# Mutating a minibinder against a phasin domain-containing protein from Rhodoferax saidenbachensis

Target: MEKIMKTELEPHAVEGRLAEVPEGADDSLNSAFQKNAGDAVNAIAAAEEVIALATAIAKKALDISLMHQTSSIELILQAAQATLATTEVAVQKTLMEAKASALKTLELARTIKGERPVSAKKKPVRSRQSRLPS

Starting binder: DDEDEDESEEERKFRFLKRLLKKAKKILKRHSPLFKKRGDDIFKAIESGDFEKAEKFVEKFDKQKDKFKKEFEDVKKELKKI

In silico complex, binder last:
Amino acid sequence: MEKIMKTELEPHAVEGRLAEVPEGADDSLNSAFQKNAGDAVNAIAAAEEVIALATAIAKKALDISLMHQTSSIELILQAAQATLATTEVAVQKTLMEAKASALKTLELARTIKGERPVSAKKKPVRSRQSRLPS
Amino acid sequence: DDEDEDESEEERKFRFLKRLLKKAKKILKRHSPLFKKRGDDIFKAIESGDFEKAEKFVEKFDKQKDKFKKEFEDVKKELKKI
């Protein structure tokens, strides 16, 4: 715990130097958290909007088919295919972005909370109660 | 070719199309709230500082994404067979 070598601004010279985290970092965590929360909500909302659109198009295609106005079953199938493909791509992209944002927020939160980069993967036990130096 | 099935082939294709579109709607409706719940779980775990739990919820989110992809791809493949 010493690093003290003075690194100067870190009196506690802790790696967490959360010191640097105080405000800017804290605000960054809140901003990242809000952004990630917003991204996840937006991804869900986008998926619901795409679902509503796909459902409406599917229903319209079905109504047209029921009317037998023309032998346009192939066009209706193509439209349905395009709708399903567009829906899948949009939803997948949005979900992938939401996952990436969540991971970034998680990493930022771990850094700001001052947990030692035990992300060296050892969090199995909290024994890391290390803060023990307490 | 299909003209003669107009009476049975085209109707059969319509019934199949209707079934696939309903299946796609059910897949979308089933998964949407699950993604919302998983997202909420991730943020709640991060807020509480339980980062191991947050990691588990990210994994669940990712698995749900893969499951949705497989289900939706199956519908797309069935639709192409019409």

All structures here were modeled, so read every effect on binding as a prediction rather than a measurement.

## 1. p.Phe43Tyr and p.Lys76Arg

Together, p.Phe43Tyr and p.Lys76Arg appeared inconsequential for predicted binding. Binder residue 43 still lay against target Phe33, while Arg76 kept the lysine's packing on target Leu84 and Ala85 and its salt bridge to Glu88. The starting binder remained the template, meaning the best design so far.

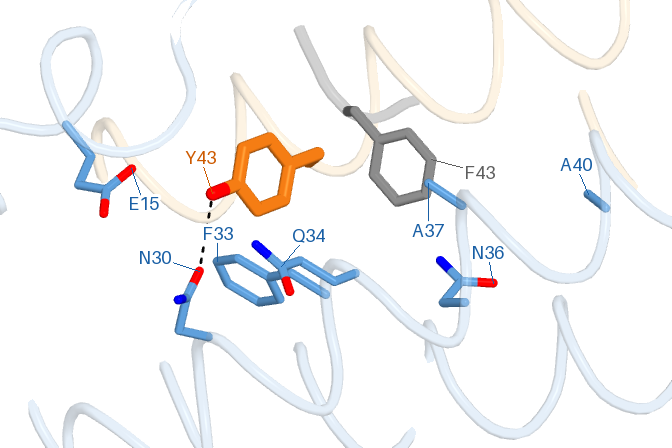
p.Phe43Tyr near target Asn30, Phe33 and Gln34, with the old side chain gray, the new one orange and target residues blue. Throughout, dashed lines are the polar contacts of just the one model drawn; the description keeps to bonds found in a majority of the models.

## 2. p.Leu21Phe and p.Glu47Lys

The p.Leu21Phe and p.Glu47Lys mutant was predicted to bind more strongly than the template. Leu21 had only grazed target Ala58 and Ala80, whereas Phe21 settled against Ile51, Ala54, Thr55, Ala80 and Leu84. Binder residue 47 went from no stable contact to brushing target Asn30. The ring filling a largely nonpolar patch is the likelier explanation, though neither mutation was tested alone. Both were carried forward.

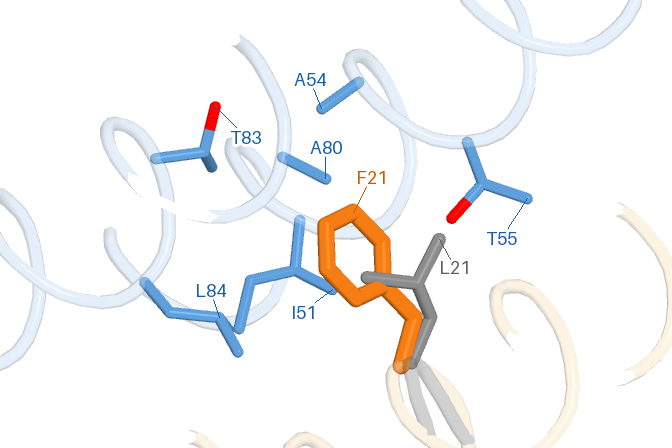
p.Leu21Phe among target Ile51, Ala54, Thr55, Ala80 and Leu84, with the old binder laid onto the new pose.

## 3. p.Gly39Leu

p.Gly39Leu seemed to enhance predicted affinity. Glycine, lacking a side chain, had hardly reached target Phe33; leucine nestled against Phe33, Ala37 and Ala98. Burying this hydrophobic surface presumably outweighed the contacts that binder Phe61 and Lys65 lost with target Ala98 and Met96, respectively. Leu39 joined the template.

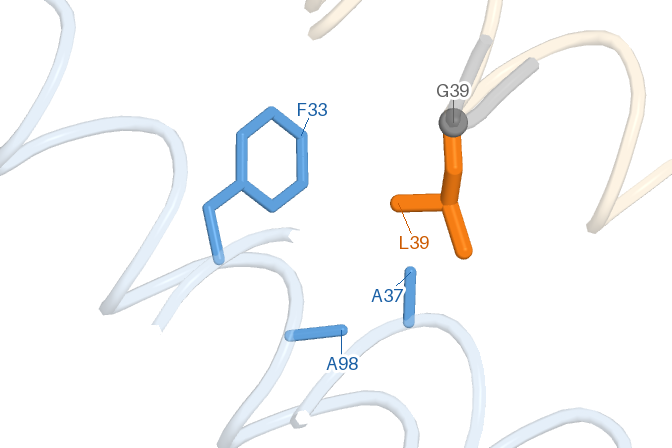
p.Gly39Leu beside target Phe33, Ala37 and Ala98.

## 4. p.Asp62Glu and p.Phe72His

According to the prediction, p.Asp62Glu with p.Phe72His made the binder far worse at holding the target, leaving no reliable bound arrangement. In the template, Asp62 formed a salt bridge with target Lys99, and Phe72 rested on target Leu84 and Glu88. A longer acid or a smaller, more polar ring could be responsible. Neither was kept.

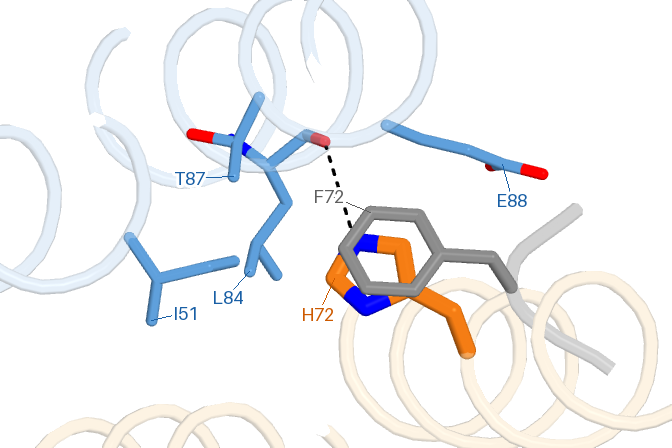
p.Phe72His near target Leu84, Thr87 and Glu88.

## 5. p.Phe21Met and p.Glu55Tyr

Under p.Phe21Met and p.Glu55Tyr, modeled binding was much worse, and the binder could not be placed with confidence. The mutations removed both the ring seated between target Ile51 and Leu84 and the charge paired with target Arg110. Either loss might have mattered, and the template stood.

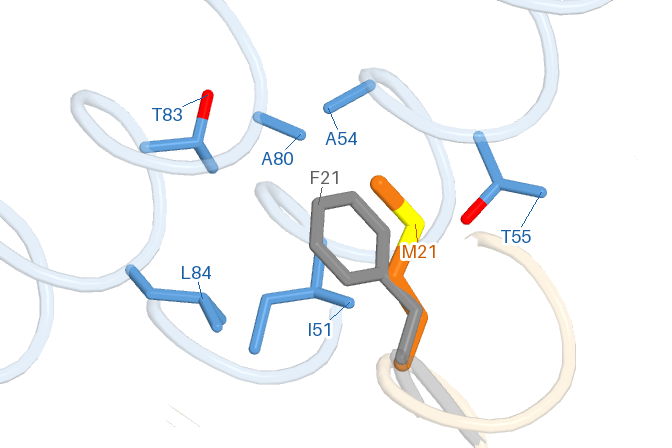
p.Phe21Met near target Ile51, Ala54 and Leu84, with the mutant laid onto the earlier design's pose.

## 6. p.Leu17Phe and p.Ser32Ala

Relative to the template, p.Leu17Phe with p.Ser32Ala gave a poorer predicted binder. Phe17 retained the leucine's contacts with target Leu77 and Ala80 and added Ala58, while residue 32 stayed on target Ile44. However, binder Phe21 lost target Ala54 and Thr55, suggesting that the new ring crowded it. The pair was dropped.

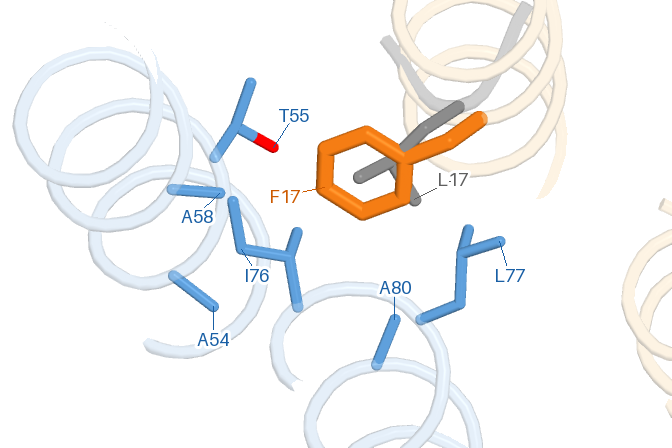
p.Leu17Phe near target Ala58, Leu77 and Ala80.

## 7. p.Lys76Gln

p.Lys76Gln appeared to make little difference to computed binding. Glutamine traded the salt bridge with target Glu88 for a hydrogen bond and kept Leu84, though not Ala85. A positive charge here therefore looked dispensable. The template retained lysine.

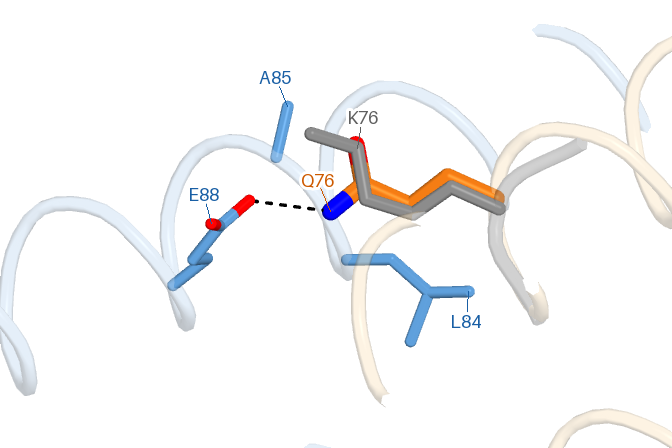
p.Lys76Gln beside target Leu84, Ala85 and Glu88.

## 8. p.Phe51Tyr

The p.Phe51Tyr mutant was modeled as roughly equivalent to the template. Its ring still touched target Leu106, Ala109, Arg110 and Lys113, and it added contact with Glu115 and a hydrogen bond to the Ala109 backbone. Elsewhere, binder Lys29 lost its salt bridge to target Glu48. With no net gain, Phe51 stayed.

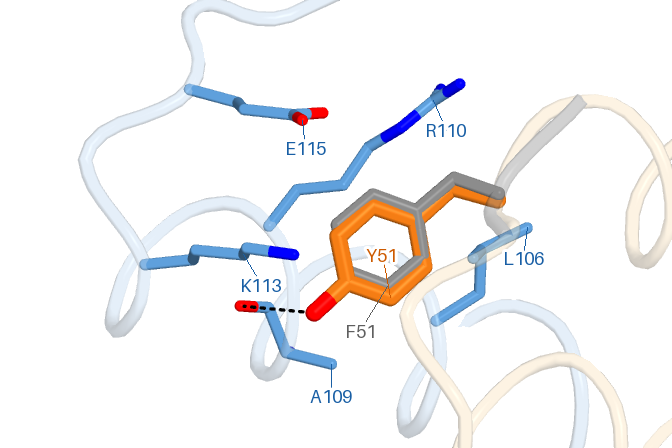
p.Phe51Tyr among target Leu106, Ala109, Arg110, Lys113 and Glu115.

## 9. p.Phe61Trp

p.Phe61Trp seemed to diminish predicted affinity sharply. Tryptophan kept target Leu95 and Lys99, reached Ala98 and hydrogen-bonded to the Leu95 backbone, so the local contacts do not explain the drop. Far away, binder Phe14 moved from target Ala58 and Lys59 to Ile73 and Ile76, hinting that the bulkier ring shifted the whole binder. It was discarded.

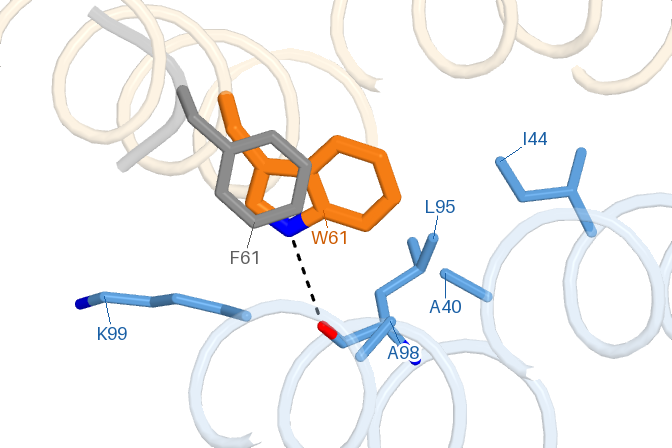
p.Phe61Trp near target Leu95, Ala98 and Lys99.

## 10. p.Lys29Gln and p.Phe72Tyr

By the prediction, p.Lys29Gln with p.Phe72Tyr left the binder about as good at holding the target. Gln29 replaced the salt bridge to target Glu48 with a hydrogen bond. Tyr72 preserved the packing on target Leu84 and Glu88 and added a hydrogen bond to Thr87. The template was unchanged.

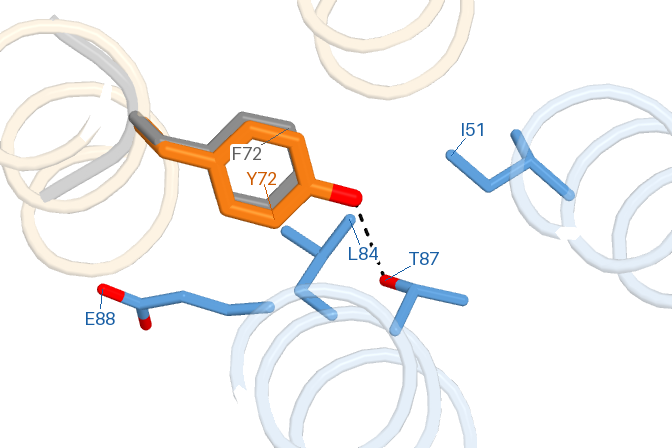
p.Phe72Tyr near target Leu84, Thr87 and Glu88.

## 11. p.Leu39Met and p.Glu73His

With p.Leu39Met and p.Glu73His, predicted binding was worse. Met39 touched target Phe33, Ala37 and Ala98 just as leucine had, and His73, which made no lasting contact, removed a negative charge from beside target Glu88. These contacts offer no clear explanation, although flexible methionine may pay more entropy to sit still. Neither mutation was adopted.

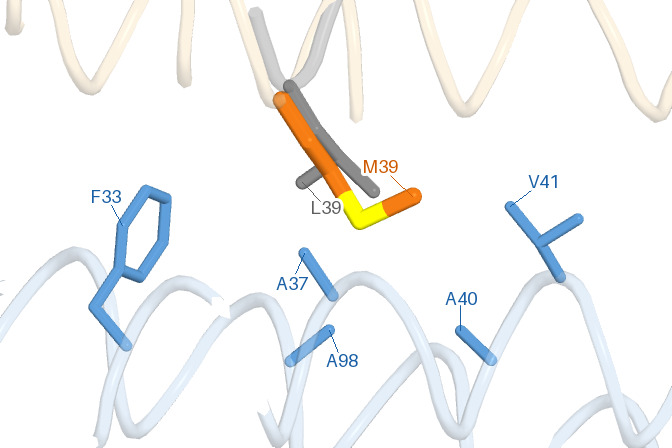
p.Leu39Met beside target Phe33, Ala37 and Ala98.

## 12. p.Lys18Arg and p.Leu28Glu

Compared with the template, p.Lys18Arg with p.Leu28Glu produced a far poorer predicted binder. Residue 18 left target Thr55 and only skimmed Leu62. Leu28 had covered target Ile44, Ala47 and Glu48; Glu28 gave up Ile44 and Ala47, touched Ile51 and put its negative charge beside Glu48. Repulsion and lost hydrophobic packing are plausible causes, though Arg18 may have contributed. Both were dropped.

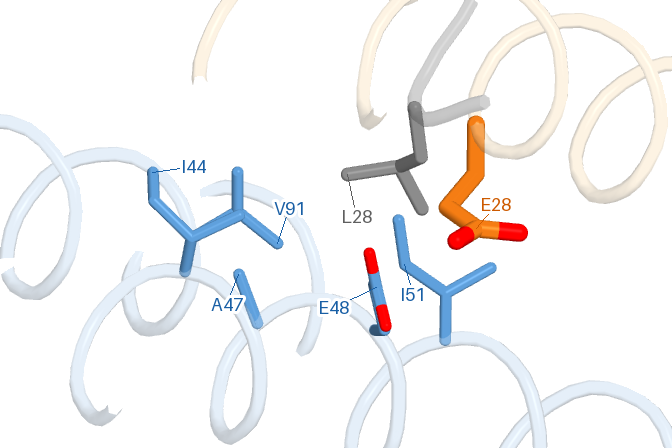
p.Leu28Glu near target Ile44, Ala47, Glu48 and Ile51.

## 13. p.Glu10Ile and p.Lys18Tyr

The combination of p.Glu10Ile and p.Lys18Tyr appeared highly detrimental to predicted binding, and no trustworthy complex emerged. Glu10 had hydrogen-bonded to Ser71 in a target loop, which an isoleucine side chain cannot do, and Lys18 had leaned on target Thr55. The effects could not be separated, and the template stood.

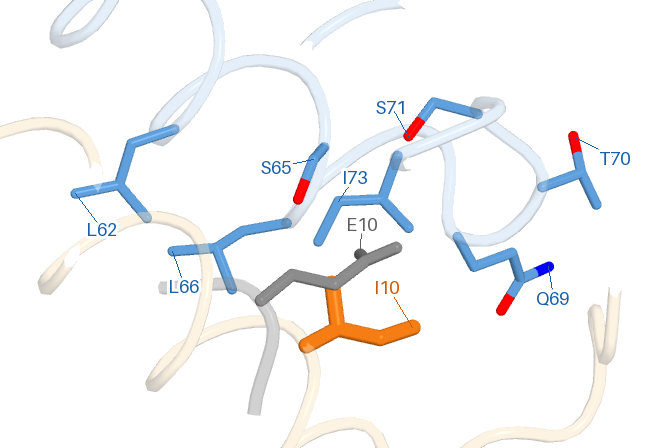
p.Glu10Ile near target Ser71 and Ile73.

## 14. p.Glu10Asp and p.Ser32Lys

Set against the template, the p.Glu10Asp and p.Ser32Lys mutant was a stronger predicted binder. Asp10 kept the hydrogen bond to target Ser71 and the contact with Ile73. Where Ser32 had touched only target Ile44, Lys32 stretched across Val41, Ile44 and Ala45 and took over the Glu48 salt bridge from binder Lys29. Lysine's nonpolar stem and charged tip suit such a surface, but the credit belongs to the pair, which became part of the template.

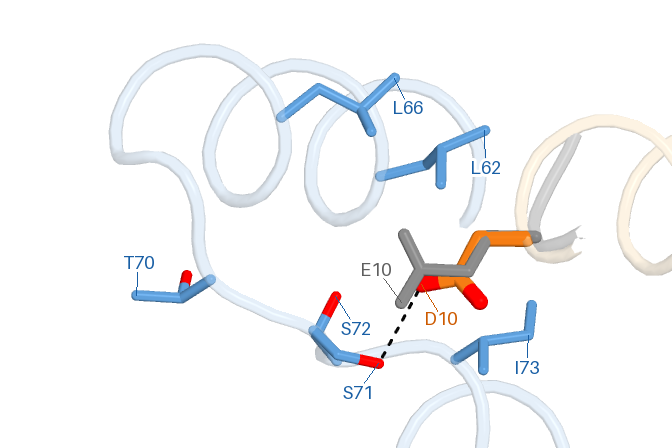
p.Glu10Asp near target Ser71, Ser72 and Ile73.

## 15. p.Phe68Leu and p.Glu73Asp

p.Phe68Leu with p.Glu73Asp seemed to leave predicted affinity intact. Leu68 made only glancing contact with target Val91, where the ring had rested, and Asp73 remained a negative charge near target Glu88. A new salt bridge from binder Lys69 to Glu88 may have helped offset the looser packing. The template stayed as it was.

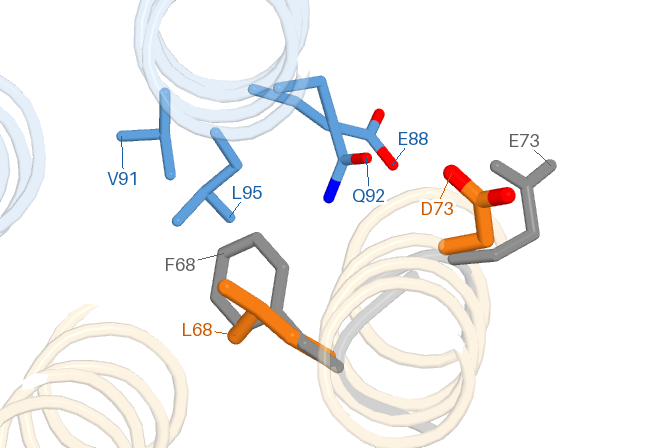
p.Phe68Leu and p.Glu73Asp near target Glu88, Val91, Gln92 and Leu95.

## 16. p.Phe14Ile and p.Lys32Phe

In the prediction, p.Phe14Ile with p.Lys32Phe left the binder much worse at holding the target. Residue 14 abandoned target Ala58, Lys59 and Leu62 for Ile73. Residue 32 moved to target Ala47 and Val91, giving up its earlier packing and the Glu48 salt bridge. Binder Asp10 also lost its hydrogen bond to target Ser71. Either mutation could have unsettled the first helix, and neither was kept.

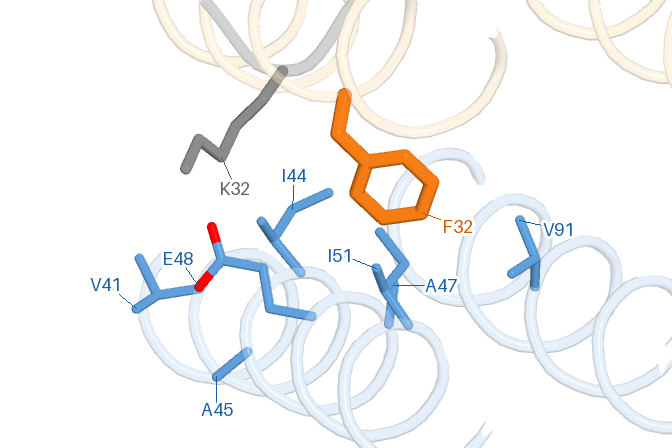
p.Lys32Phe near target Val41, Ile44, Ala47, Glu48 and Val91.

## 17. p.Phe51Met

Under p.Phe51Met, modeled binding was essentially unaffected. Methionine held on to target Leu106, Ala109 and Arg110, losing Lys113. Given the similar result with tyrosine, this site apparently accepted various large, mostly nonpolar side chains. Phe51 remained.

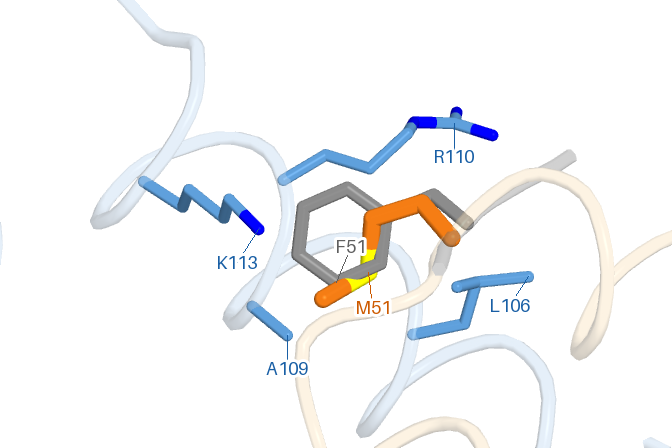
p.Phe51Met among target Leu106, Ala109, Arg110 and Lys113.

## 18. p.Asp10Asn

Relative to the template, p.Asp10Asn made a far poorer predicted binder. Asparagine still touched target Ile73 but lost the hydrogen bond to Ser71. Since it is nearly the same size as aspartate, the carboxylate probably mattered, consistent with glutamate making that bond too. Asp10 was retained.

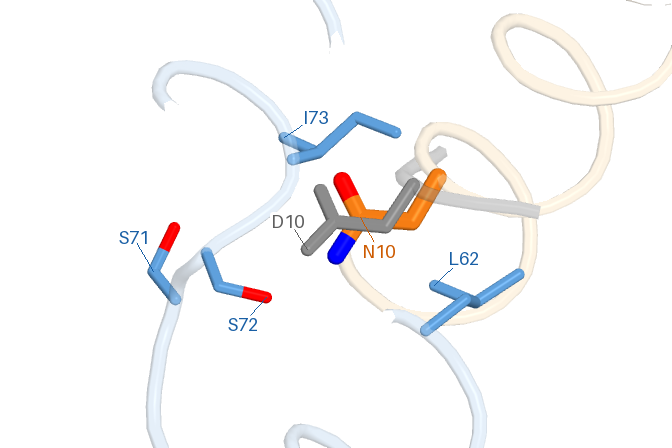
p.Asp10Asn near target Ser71 and Ile73.

## What the predictions favor

The best design was mutant 14, carrying p.Glu10Asp, p.Leu21Phe, p.Ser32Lys, p.Gly39Leu and p.Glu47Lys. It was predicted to bind far better than the starting binder, with a confidently modeled interface.

Final binder: DDEDEDESEDERKFRFLKRLFKKAKKILKRHKPLFKKRLDDIFKAIKSGDFEKAEKFVEKFDKQKDKFKKEFEDVKKELKKI

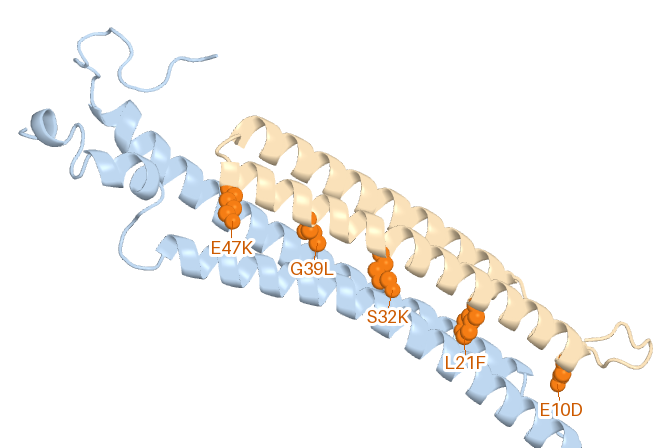
The final complex, with the target pale blue, the binder pale orange and side chains that differ from the start as orange spheres.

The predictions favor hydrophobic coverage of the target's helices: leucine at binder position 39 against target Phe33, Ala37 and Ala98, and phenylalanine at 21 between target Ile51 and Leu84. They also favor an acid at binder position 10 for target Ser71, and lysine at 32 reaching target Glu48. The evidence for positions 21 and 32 came only from paired mutations, as did the case for keeping binder Phe14, Leu17, Leu28 and the salt bridges to target Arg110 and Lys99.

Binder positions 43, 51, 68 and 76 tolerated the substitutions tried, as did position 72 with tyrosine, and extra hydrogen bonds at 51 and 72 brought no clear predicted gain. The models argue most directly against tryptophan at binder position 61 and asparagine at 10, and more tentatively against crowding binder Phe21 or placing an acid next to target Glu48.